The target is an HTH LytTR-type domain-containing protein from Bacillota.

Target sequence: MRLGLVCNNNNREELLGKFKSLGVEVYRNADLYIVEEGLHDGFMPCIVFHPNHLNDLLEVVRLFSMKTATSKIVGFLNEEYHVINHEDILYFEAVDSSVWCHTGTEVYRLKDKLYQLEERLPSDRFIKVSRSFIVHIDSVTRIIPWFNRRLLLKFEQSKKEVEVSKNYVGHFKEFLGMR

Starting antibody Fv, with each chain numbered sequentially: VH: QVQLVQSGAEVKKPGSSVKVSCKASGYSFTIYDVHWVRQAPGQGLEWIGYIDPEEDDIEYNQKFKDKATITADESTNTAYMELSSLRSEDTAVYYCARTYGTRTYWGQGTLVTVSS VL: DIQMTQSPSTLSASVGDRVTITCSASSSVRLLHWYQQKPGKAPKLLIYTNSNRQSGVPARFSGSGSGTEFTLTISSLQPDDFATYYCHQYIRDSQTFGQGTKVEVK

The two are predicted to dock like this:
């Protein structure tokens, strides 16, 4: 999630400095705007703050930063733990009581169960397509009608493929706005 | 690499039954449907049915609905097909195939001979 | 049930020949696959969903067609291509193979 900042120019440098010290970056185009009272002009959704209550705002921003960090995907490969960017993920697979994260190049073992991943992951980008698979929809390049009323998902420059099982096709189509 | 090993050849009398097994070996990250296909001597391929172990879904070719019973044991990665009331025209090589997407692995085939 | 009829049933050809096998369905088919089978071996998927070549299948194999008429083409026959070829359709809960086309040495 990207944060925007709308504030008086006199205080902008100071606020950016304080956000930076909390590990928070500010973006021009954002999903949530932090707006100084009196300067709200159609920035939605937003948090409105008073300059006299800056410490309260910084506490909220700190808590937001902590929540974002808890969504990290950590996988195990080659005797090491790896932090895995969502953008690199094709899908998650449950096999033999373990969950595996597939990227274009590697497969990582996770400690999480699929239902835990489903709760933590952005629901607008990751969808369960069967009992055993959660797919990163942005990584799917082809959706092919398949046997037994299923769909076959293909990924860019990868031999990997995932079936949307019969009972999940309706949910998958609704997720994509397909008929 | 996944390998499918089927049970050995069987010689059966008309009216009897046979149960063919298909065991997967080798590690696989993907859950596979199990299909059964037969091929009579000098003839083409004929689909019998399939089981989807994930959804517990079983479908049969209507021709075999009263002849074949397909089951699976996920704990041993083994699928089974039982044929009942065997007749001479049931003499064929019976294949199992495990599929996911375009990936398909076939067993070596099991010859079932029905003769009096 | 949909019946699949292949033509020809047997085809004699030489290495380098262009080979064309057709599959006709009794009613419209959306998902048609082509399989290759050699004696004593299990079938191998060549073409899925009418025209898509399976990974590892040589470029000389191509599929085309829609509706009720489908074609498998081998642009330049190689020694490894002498085999029996089957079309296979999937509609709803029904799956049907064609009777096969044997491609043999001339």
């Amino acid at each position: 999630m990207r944060l925007g900042l709308v504030c008086n120019n006199n205080n902008r440098e100071e606020l950016l400095g304080k956000f930076k010290s909390l590990g928070v970056e500010v973006y021009r185009n954002a999903d949530l705007y932090i707006v100084e009272e009196g300067l709200h002009d159609g920035f939605m959704p937003c948090i409105v703050f008073h300059p006299n209550h800056l410490n309260d705002l910084l506490e909220v921003v700190r808590l937001f930063s902590m929540k974002t960090a808890t969504s990290k995907i950590v996988g195990f490969l080659n005797e090491e733990y790896h932090v895995i960017n969502h953008e690199d993920i094709l899908y998650f697979e449950a096999v033999d009581s373990s969950v595996w994260c597939h990227t274009g190049t590697e497969v990582y073992r996770l400690k999480d169960k699929l239902y835990q991943l489903e709760e933590r992951l952005p629901s607008d980008r990751f969808i369960k397509v069967s009992r055993s698979f959660i797919v990163h929809i942005d990584s799917v390049t082809r959706i092919i009608p398949w046997f037994n009323r299923r769909l076959l998902l293909k990924f860019e420059q990868s031999k990997k493929e995932v079936e949307v099982s019969k009972n999940y096709v309706g949910h998958f189509k609704e997720f994509l706005g397909m008929r | 690499q996944v390998q499918l090993v089927q049970s050995g050849a069987e010689v059966k009398k008309p009216g009897s039954s046979v149960k063919v097994s298909c065991k997967a070996s080798g590690y696989s990250f993907t859950i596979y449907d199990v299909h059964w296909v037969r091929q009579a001597p000098g003839q083409g391929l004929e689909w019998i049915g399939y089981i989807d172990p994930e959804e517990d879904d079983i479908e049969y070719n209507q021709k075999f609905k009263d002849k074949a019973t397909i089951t699976a044991d996920e704990s041993t990665n083994t699928a089974y097909m039982e044929l009942s009331s065997l007749r001479s025209e049931d003499t064929a090589v019976y294949y199992c195939a495990r599929t996911y997407g375009t990936r398909t692995y076939w067993g070596q085939g099991t010859l079932v001979t029905v003769s009096s | 049930d949909i019946q699949m009829t292949q033509s020809p049933s047997t085809l004699s050809a030489s290495v380098g020949d262009r080979v064309t096998i057709t599959c006709s369905a009794s009613s419209s088919v959306r998902l048609l696959h082509w399989y290759q089978q050699k004696p004593g071996k299990a079938p191998k998927l060549l073409i899925y969903t009418n025209s898509n070549r399976q990974s590892g299948v040589p470029a000389r194999f191509s599929g085309s067609g829609s509706g009720t008429e489908f074609t498998l083409t081998i642009s330049s026959l190689q020694p490894d291509d002498f085999a029996t070829y089957y079309c296979h359709q999937y509609i709803r809960d029904s799956q049907t193979f064609g009777q096969g086309t044997k491609v043999e040495v001339k």

All structures and binding effects described here are predicted by a model, and none is an experimental finding.

The first trial puts arginine in place of VH Thr30, glycine in place of VH Asp56, tyrosine in place of VL Leu31 and asparagine in place of VL Asp93. Thr30 has no steady contact, Asp56 grazes target Arg131, Leu31 rests on target Pro145, Trp146 and Phe147, and Asp93 forms a salt bridge with target Arg149. The variant is expected to bind about as well as the starting design, which remains the reference. Tyr31 keeps only Pro145, the salt bridge goes, Gly56 touches nothing steadily and Arg30 just reaches Arg131. The contacts don't explain why these losses cost so little.

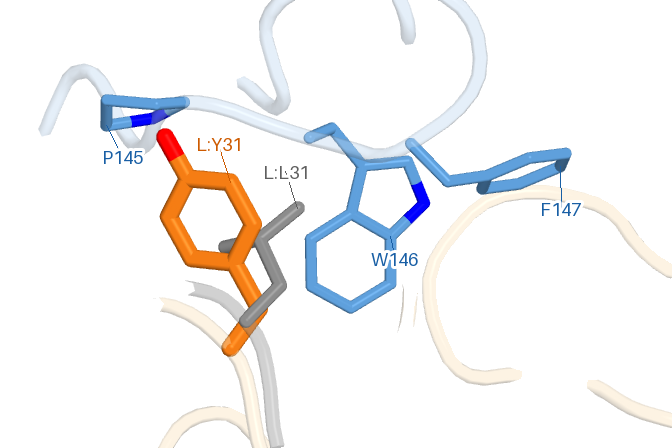
Tyrosine in place of VL Leu31 beside target Pro145, Trp146 and Phe147, with the old side chain gray, the new one orange and the target blue. Throughout, dashed lines are the polar contacts of just the one model drawn; only those that persist from model to model count as bonds in the text.

The second trial has histidine in place of VH Asp33, aspartate in place of VH Gly101, asparagine in place of VH Arg103 and glutamine in place of VL Asp93. Asp33 and Asp93 pair with target Arg150 and Arg149 respectively, the Gly101 backbone hydrogen-bonds to target Glu163, and Arg103 brushes target Glu161. This is expected to be a much weaker binder, and it cannot be placed reliably on the target. Removing salt bridges and bringing an acid near the glutamates could both contribute.

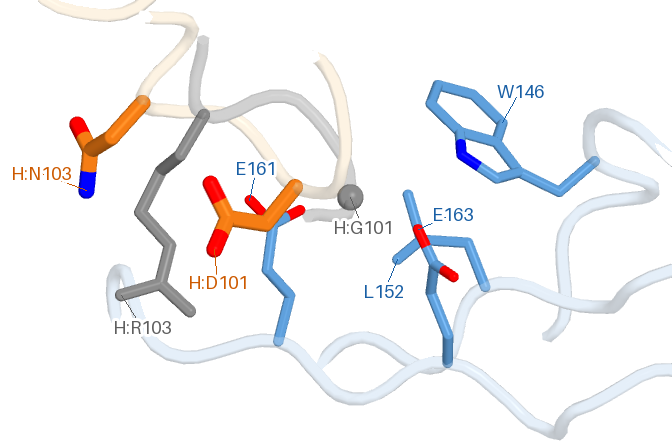
Aspartate and asparagine in place of VH Gly101 and Arg103, overlaid on the reference pose near target Glu161 and Glu163.

The third trial puts arginine in place of VH Ile31 and, in VL, valine in place of Tyr48, phenylalanine in place of Tyr90 and glycine in place of Arg92. Ile31 skims target Glu93 and Ser132, the tyrosines lie against target Trp146 and Phe147 respectively, and Arg92 grazes target Asn148 and Arg149. A stronger binder is expected, and all four edits enter the reference. Arg31 forms a salt bridge with Glu93 and leans on target Phe133, while Gly92 hydrogen-bonds to Asn148, backbone to backbone. Phe90 keeps Phe147, though Val48 loses Trp146. The new polar bonds plausibly drive the gain, but no edit is isolated.

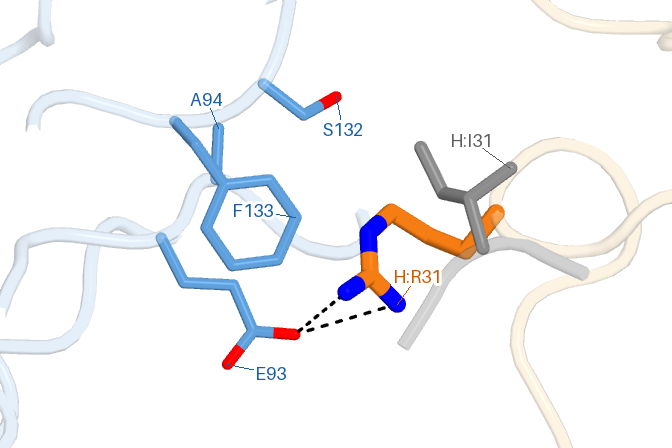
Arginine in place of VH Ile31, with target Glu93, Ser132 and Phe133.

Next come isoleucine in place of VH Ser28, which hydrogen-bonds to target Asp96, and glutamate in place of VH Asp33, the partner of target Arg150. The result is expected to be a far weaker binder than the reference. Ile28 trades the hydrogen bond for contact with target Val95. Glu33 still pairs with Arg150 and still sits near target Glu163, so either its extra length fits poorly or the loss at position 28 matters.

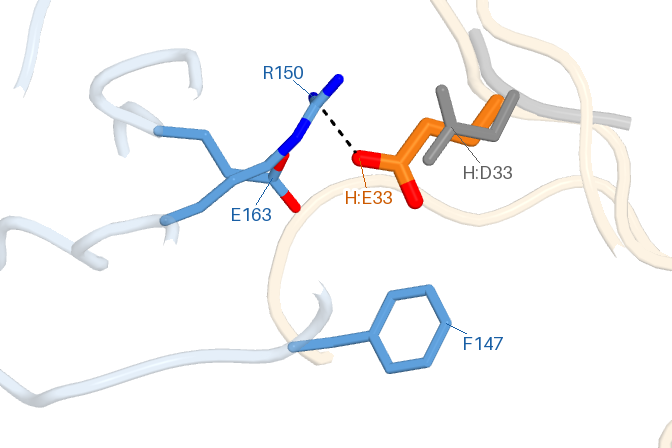
Glutamate in place of VH Asp33, with target Phe147, Arg150 and Glu163.

The fifth trial puts isoleucine in place of VH Arg31 and tryptophan in place of VH Asp33, the residues paired with target Glu93 and Arg150. Here we expect a much weaker binder. Ile31 finds no steady partner, and Trp33 lies against target Asn148. Hydrophobic side chains probably cannot make up for the lost charge pairing.

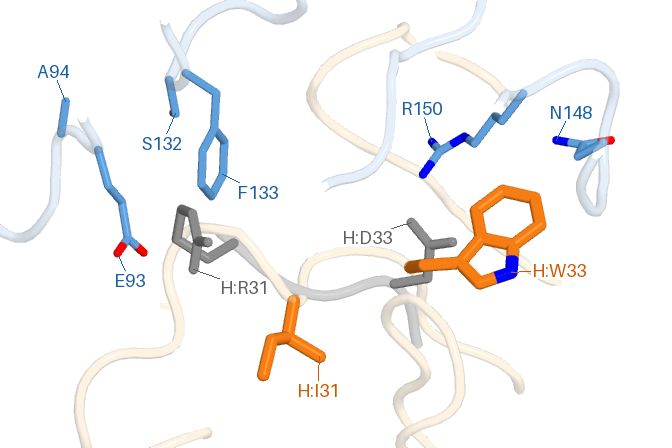
Isoleucine and tryptophan in place of VH Arg31 and Asp33, near target Glu93, Phe133, Asn148 and Arg150.

The sixth trial has threonine in place of VH Asp52, serine in place of VH Tyr100, and leucine in place of both VL Phe90 and VL Gly92. Asp52 pairs with target Arg150, Phe90 touches target Phe147, and Gly92 bonds to target Asn148. Tyr100 lies across target Phe133, Val162 and Glu163 and hydrogen-bonds to the Glu163 backbone. The variant is expected to be a far weaker binder, with no dependable pose. Serine is too small to cover the tyrosine's patch, which is one likely cause.

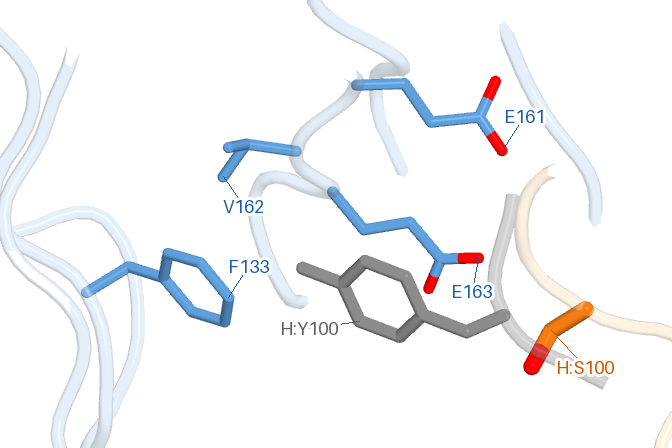
Serine in place of VH Tyr100, overlaid on the reference pose beside target Phe133, Val162 and Glu163.

The seventh trial puts glutamate in place of VH Tyr50, which touches target Phe147 and hydrogen-bonds to target Asn148, and phenylalanine in place of VH Tyr100, on the Phe133 patch. Again a much weaker binder is expected. Glu50 keeps Asn148 but loses Phe147. Phe100 preserves the packing but has no hydroxyl to offer the target's Glu163 backbone. Either loss could be responsible.

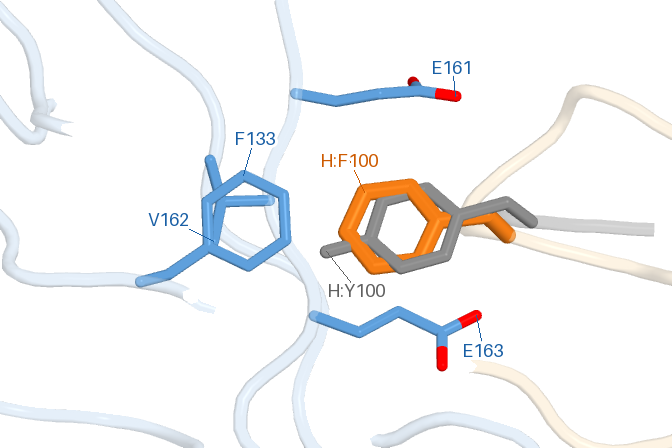
Phenylalanine in place of VH Tyr100, with target Phe133, Val162 and Glu163.

The eighth trial edits the same tyrosines, with histidine in place of VH Tyr50 and isoleucine in place of VH Tyr100. It adds tyrosine in place of both VL Arg30 and VL Phe90, which touch target Pro145 and Phe147 respectively. This combination is expected to be a far weaker binder. The VL positions keep their partners, but His50 loses Phe147 and Ile100 only grazes target Glu161 and Glu163. That points toward the VH edits, since a short branched side chain is a poor substitute for a flat ring.

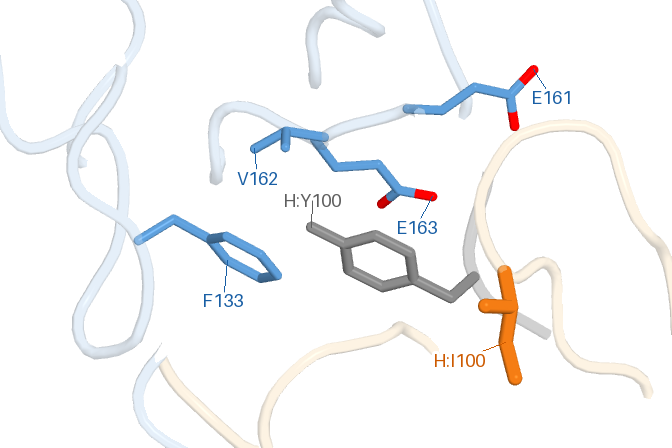
Isoleucine in place of VH Tyr100, with target Phe133, Glu161 and Glu163.

The ninth trial puts serine in place of VH Asp52 and isoleucine in place of VL Asp93, which form salt bridges with target Arg150 and Arg149 respectively. It is expected to give a stronger binder, and both edits join the reference. Ser52 is only lightly in touch with Arg150, as is Ile93 with target Phe147 and Asn148. Nearby, however, VH Pro53 and Glu54 gain hydrogen bonds to target Arg131, and Glu54 also to target Ser130. Removing an aspartate from the very acidic CDR-H2 may let that loop settle better.

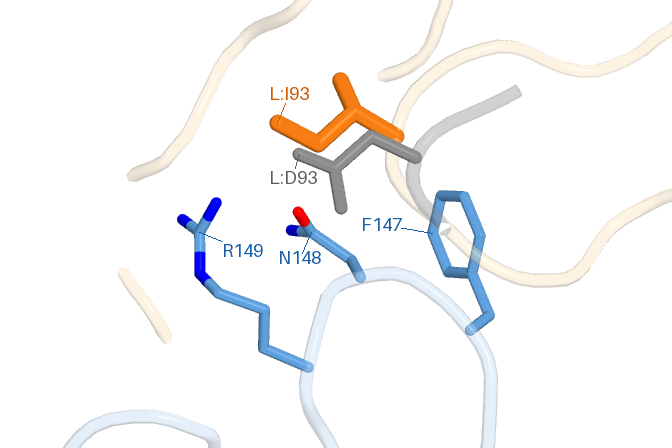
Isoleucine in place of VL Asp93, with target Phe147, Asn148 and Arg149.

The tenth trial has leucine in place of VH Arg103, which brushes target Lys159, Lys160 and Glu161, and phenylalanine in place of VL Ser55, which has no steady contact. We expect a much weaker binder than the updated reference, and its pose is uncertain. Such light contacts don't explain the drop, although Arg103 might support CDR-H3 or offset nearby negative charge.

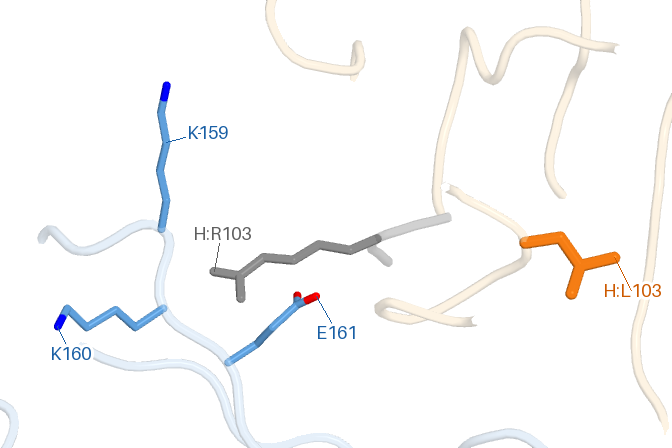
Leucine in place of VH Arg103, overlaid on the reference pose near target Lys159, Lys160 and Glu161.

The eleventh trial puts glutamate in place of VH His35, which sits against target Phe147, and glycine in place of VH Arg103, near target Glu161. This too is expected to be a far weaker binder, with no trustworthy placement. A carboxylate probably suits the phenyl ring poorly, and glycine may loosen CDR-H3.

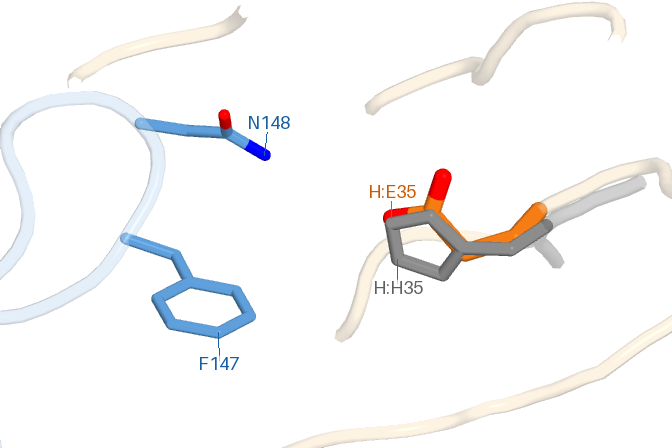
Glutamate in place of VH His35, with target Phe147 and Asn148.

In the twelfth trial we have glutamate in place of VH Pro53, whose backbone bonds to target Arg131, and asparagine in place of VH Tyr100, on the Phe133 patch. A much weaker binder is expected. Glu53 retains the backbone bond, but Asn100 scarcely reaches target Glu161 and Glu163, and VH Arg31 lets go of target Glu93 and Phe133. Losing the ring seems the likelier cause.

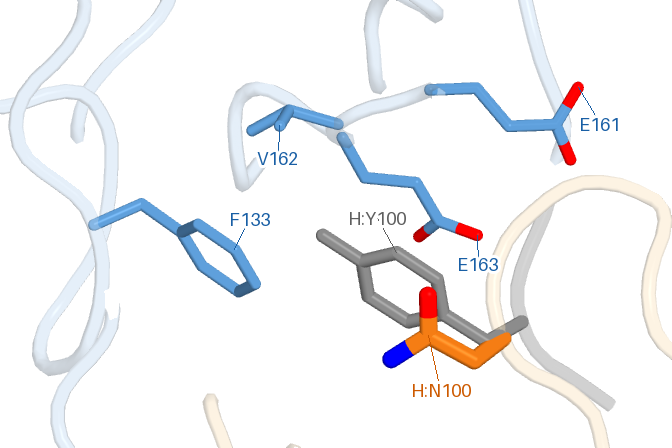
Asparagine in place of VH Tyr100, with target Phe133, Glu161 and Glu163.

The thirteenth trial puts isoleucine in place of VH Arg31, leucine in place of VH Tyr100, serine in place of VL Ile91 and asparagine in place of VL Ile93. Arg31 pairs with target Glu93, Tyr100 covers the Phe133 patch, Ile91 touches target Trp146, and Ile93 skims target Phe147 and Asn148. The design is expected to be a far weaker binder, and its pose shifts. Ile31 touches Phe133 and bonds through its backbone to target Arg150, but the salt bridge is gone. Leu100 makes only glancing contact and both VL positions disengage, so the cost is probably shared.

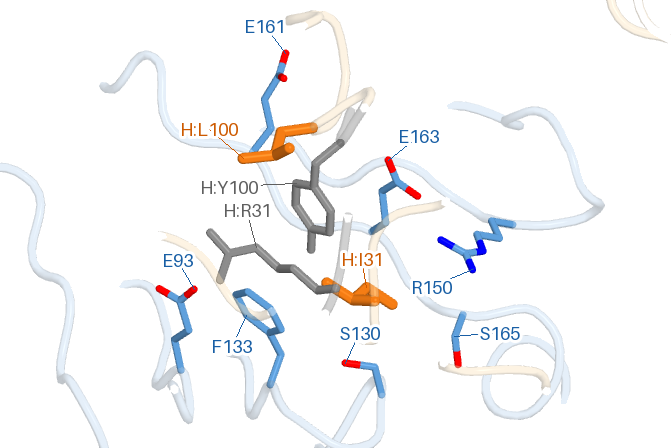
Isoleucine and leucine in place of VH Arg31 and Tyr100, near target Glu93, Phe133, Arg150 and Glu163.

The fourteenth trial edits only VH, with isoleucine in place of Pro53, serine in place of both Gly101 and Thr102, and lysine in place of Arg103. Pro53 and Gly101 make backbone bonds to target Arg131 and Glu163 respectively. Thr102 touches target Trp146 and bonds to target Glu161, which Arg103 brushes. This is expected to be a weaker binder. Both serines bond to Glu161, but Ser102 loses Trp146, presumably for want of a methyl group. Ile53 loses its bond and Lys103 has no steady partner, which may add to the cost.

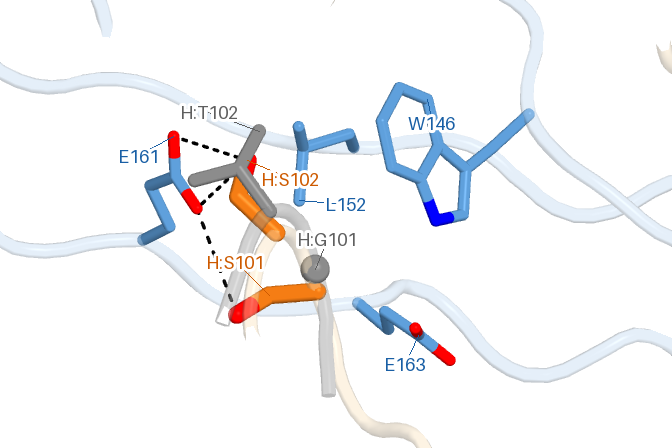
Serines in place of VH Gly101 and Thr102, with target Trp146, Glu161 and Glu163.

The fifteenth trial puts phenylalanine in place of VH Tyr100, on the Phe133 patch, and leucine in place of VL Phe90, which in this reference touches target Trp146. We expect a weaker binder. Phe100 again keeps the packing without the bond to the target's Glu163 backbone, and Leu90 contacts target Phe147 instead of Trp146. The hydroxyl probably matters, though it is never removed alone.

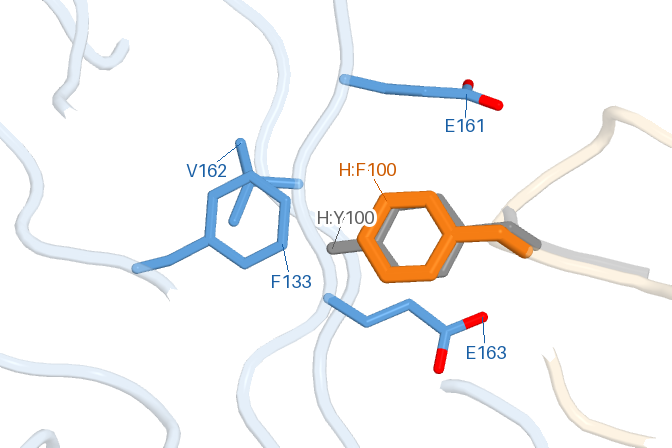
Phenylalanine in place of VH Tyr100, with target Phe133, Val162 and Glu163.

The best design comes from the ninth trial and carries VH Arg31 and Ser52 with VL Val48, Phe90, Gly92 and Ile93. It is expected to be a much stronger binder than the starting design, and its interface is predicted with confidence.

Final sequence: VH: QVQLVQSGAEVKKPGSSVKVSCKASGYSFTRYDVHWVRQAPGQGLEWIGYISPEEDDIEYNQKFKDKATITADESTNTAYMELSSLRSEDTAVYYCARTYGTRTYWGQGTLVTVSS VL: DIQMTQSPSTLSASVGDRVTITCSASSSVRLLHWYQQKPGKAPKLLIVTNSNRQSGVPARFSGSGSGTEFTLTISSLQPDDFATYYCHQFIGISQTFGQGTKVEVK

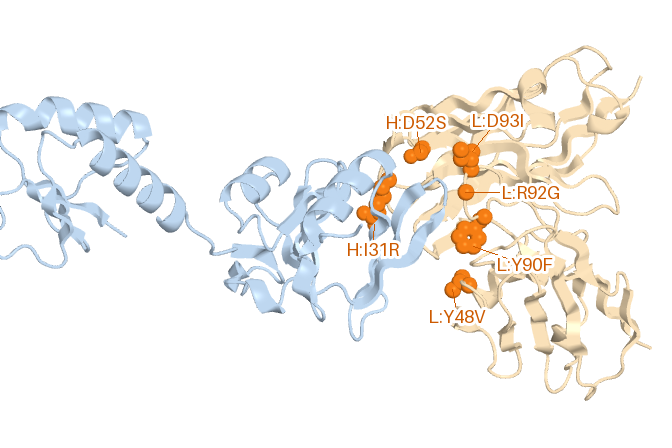
The final complex, with the target pale blue, the binder pale orange and the side chains that differ from the start as orange spheres.

The predictions favor a binder that covers the target's aromatic residues and matches the charges around them, although every edit here is tried in combination. VH position 100 does best with tyrosine, its ring over target Phe133 and Val162 and its hydroxyl at the Glu163 backbone. Target Trp146 is met by VH Thr102 and by VL Leu31, Phe90 and Ile91, while target Phe147 favors the rings of VH His35 and Tyr50. Glycine at VL 92 offers a backbone bond to target Asn148. For charge, the predictions favor arginine at VH 31 facing target Glu93, aspartate at VH 33 facing target Arg150, and acids at VH 54 to 57 around target Arg131 and Lys166. The aspartates at VH 52 and VL 93 are dispensable, with serine and isoleucine preferred as a pair. The predictions argue against replacing Tyr100, Asp33 or Arg103 in VH, putting a hydrophobic residue at VH 31, or bringing acids up to target Phe147.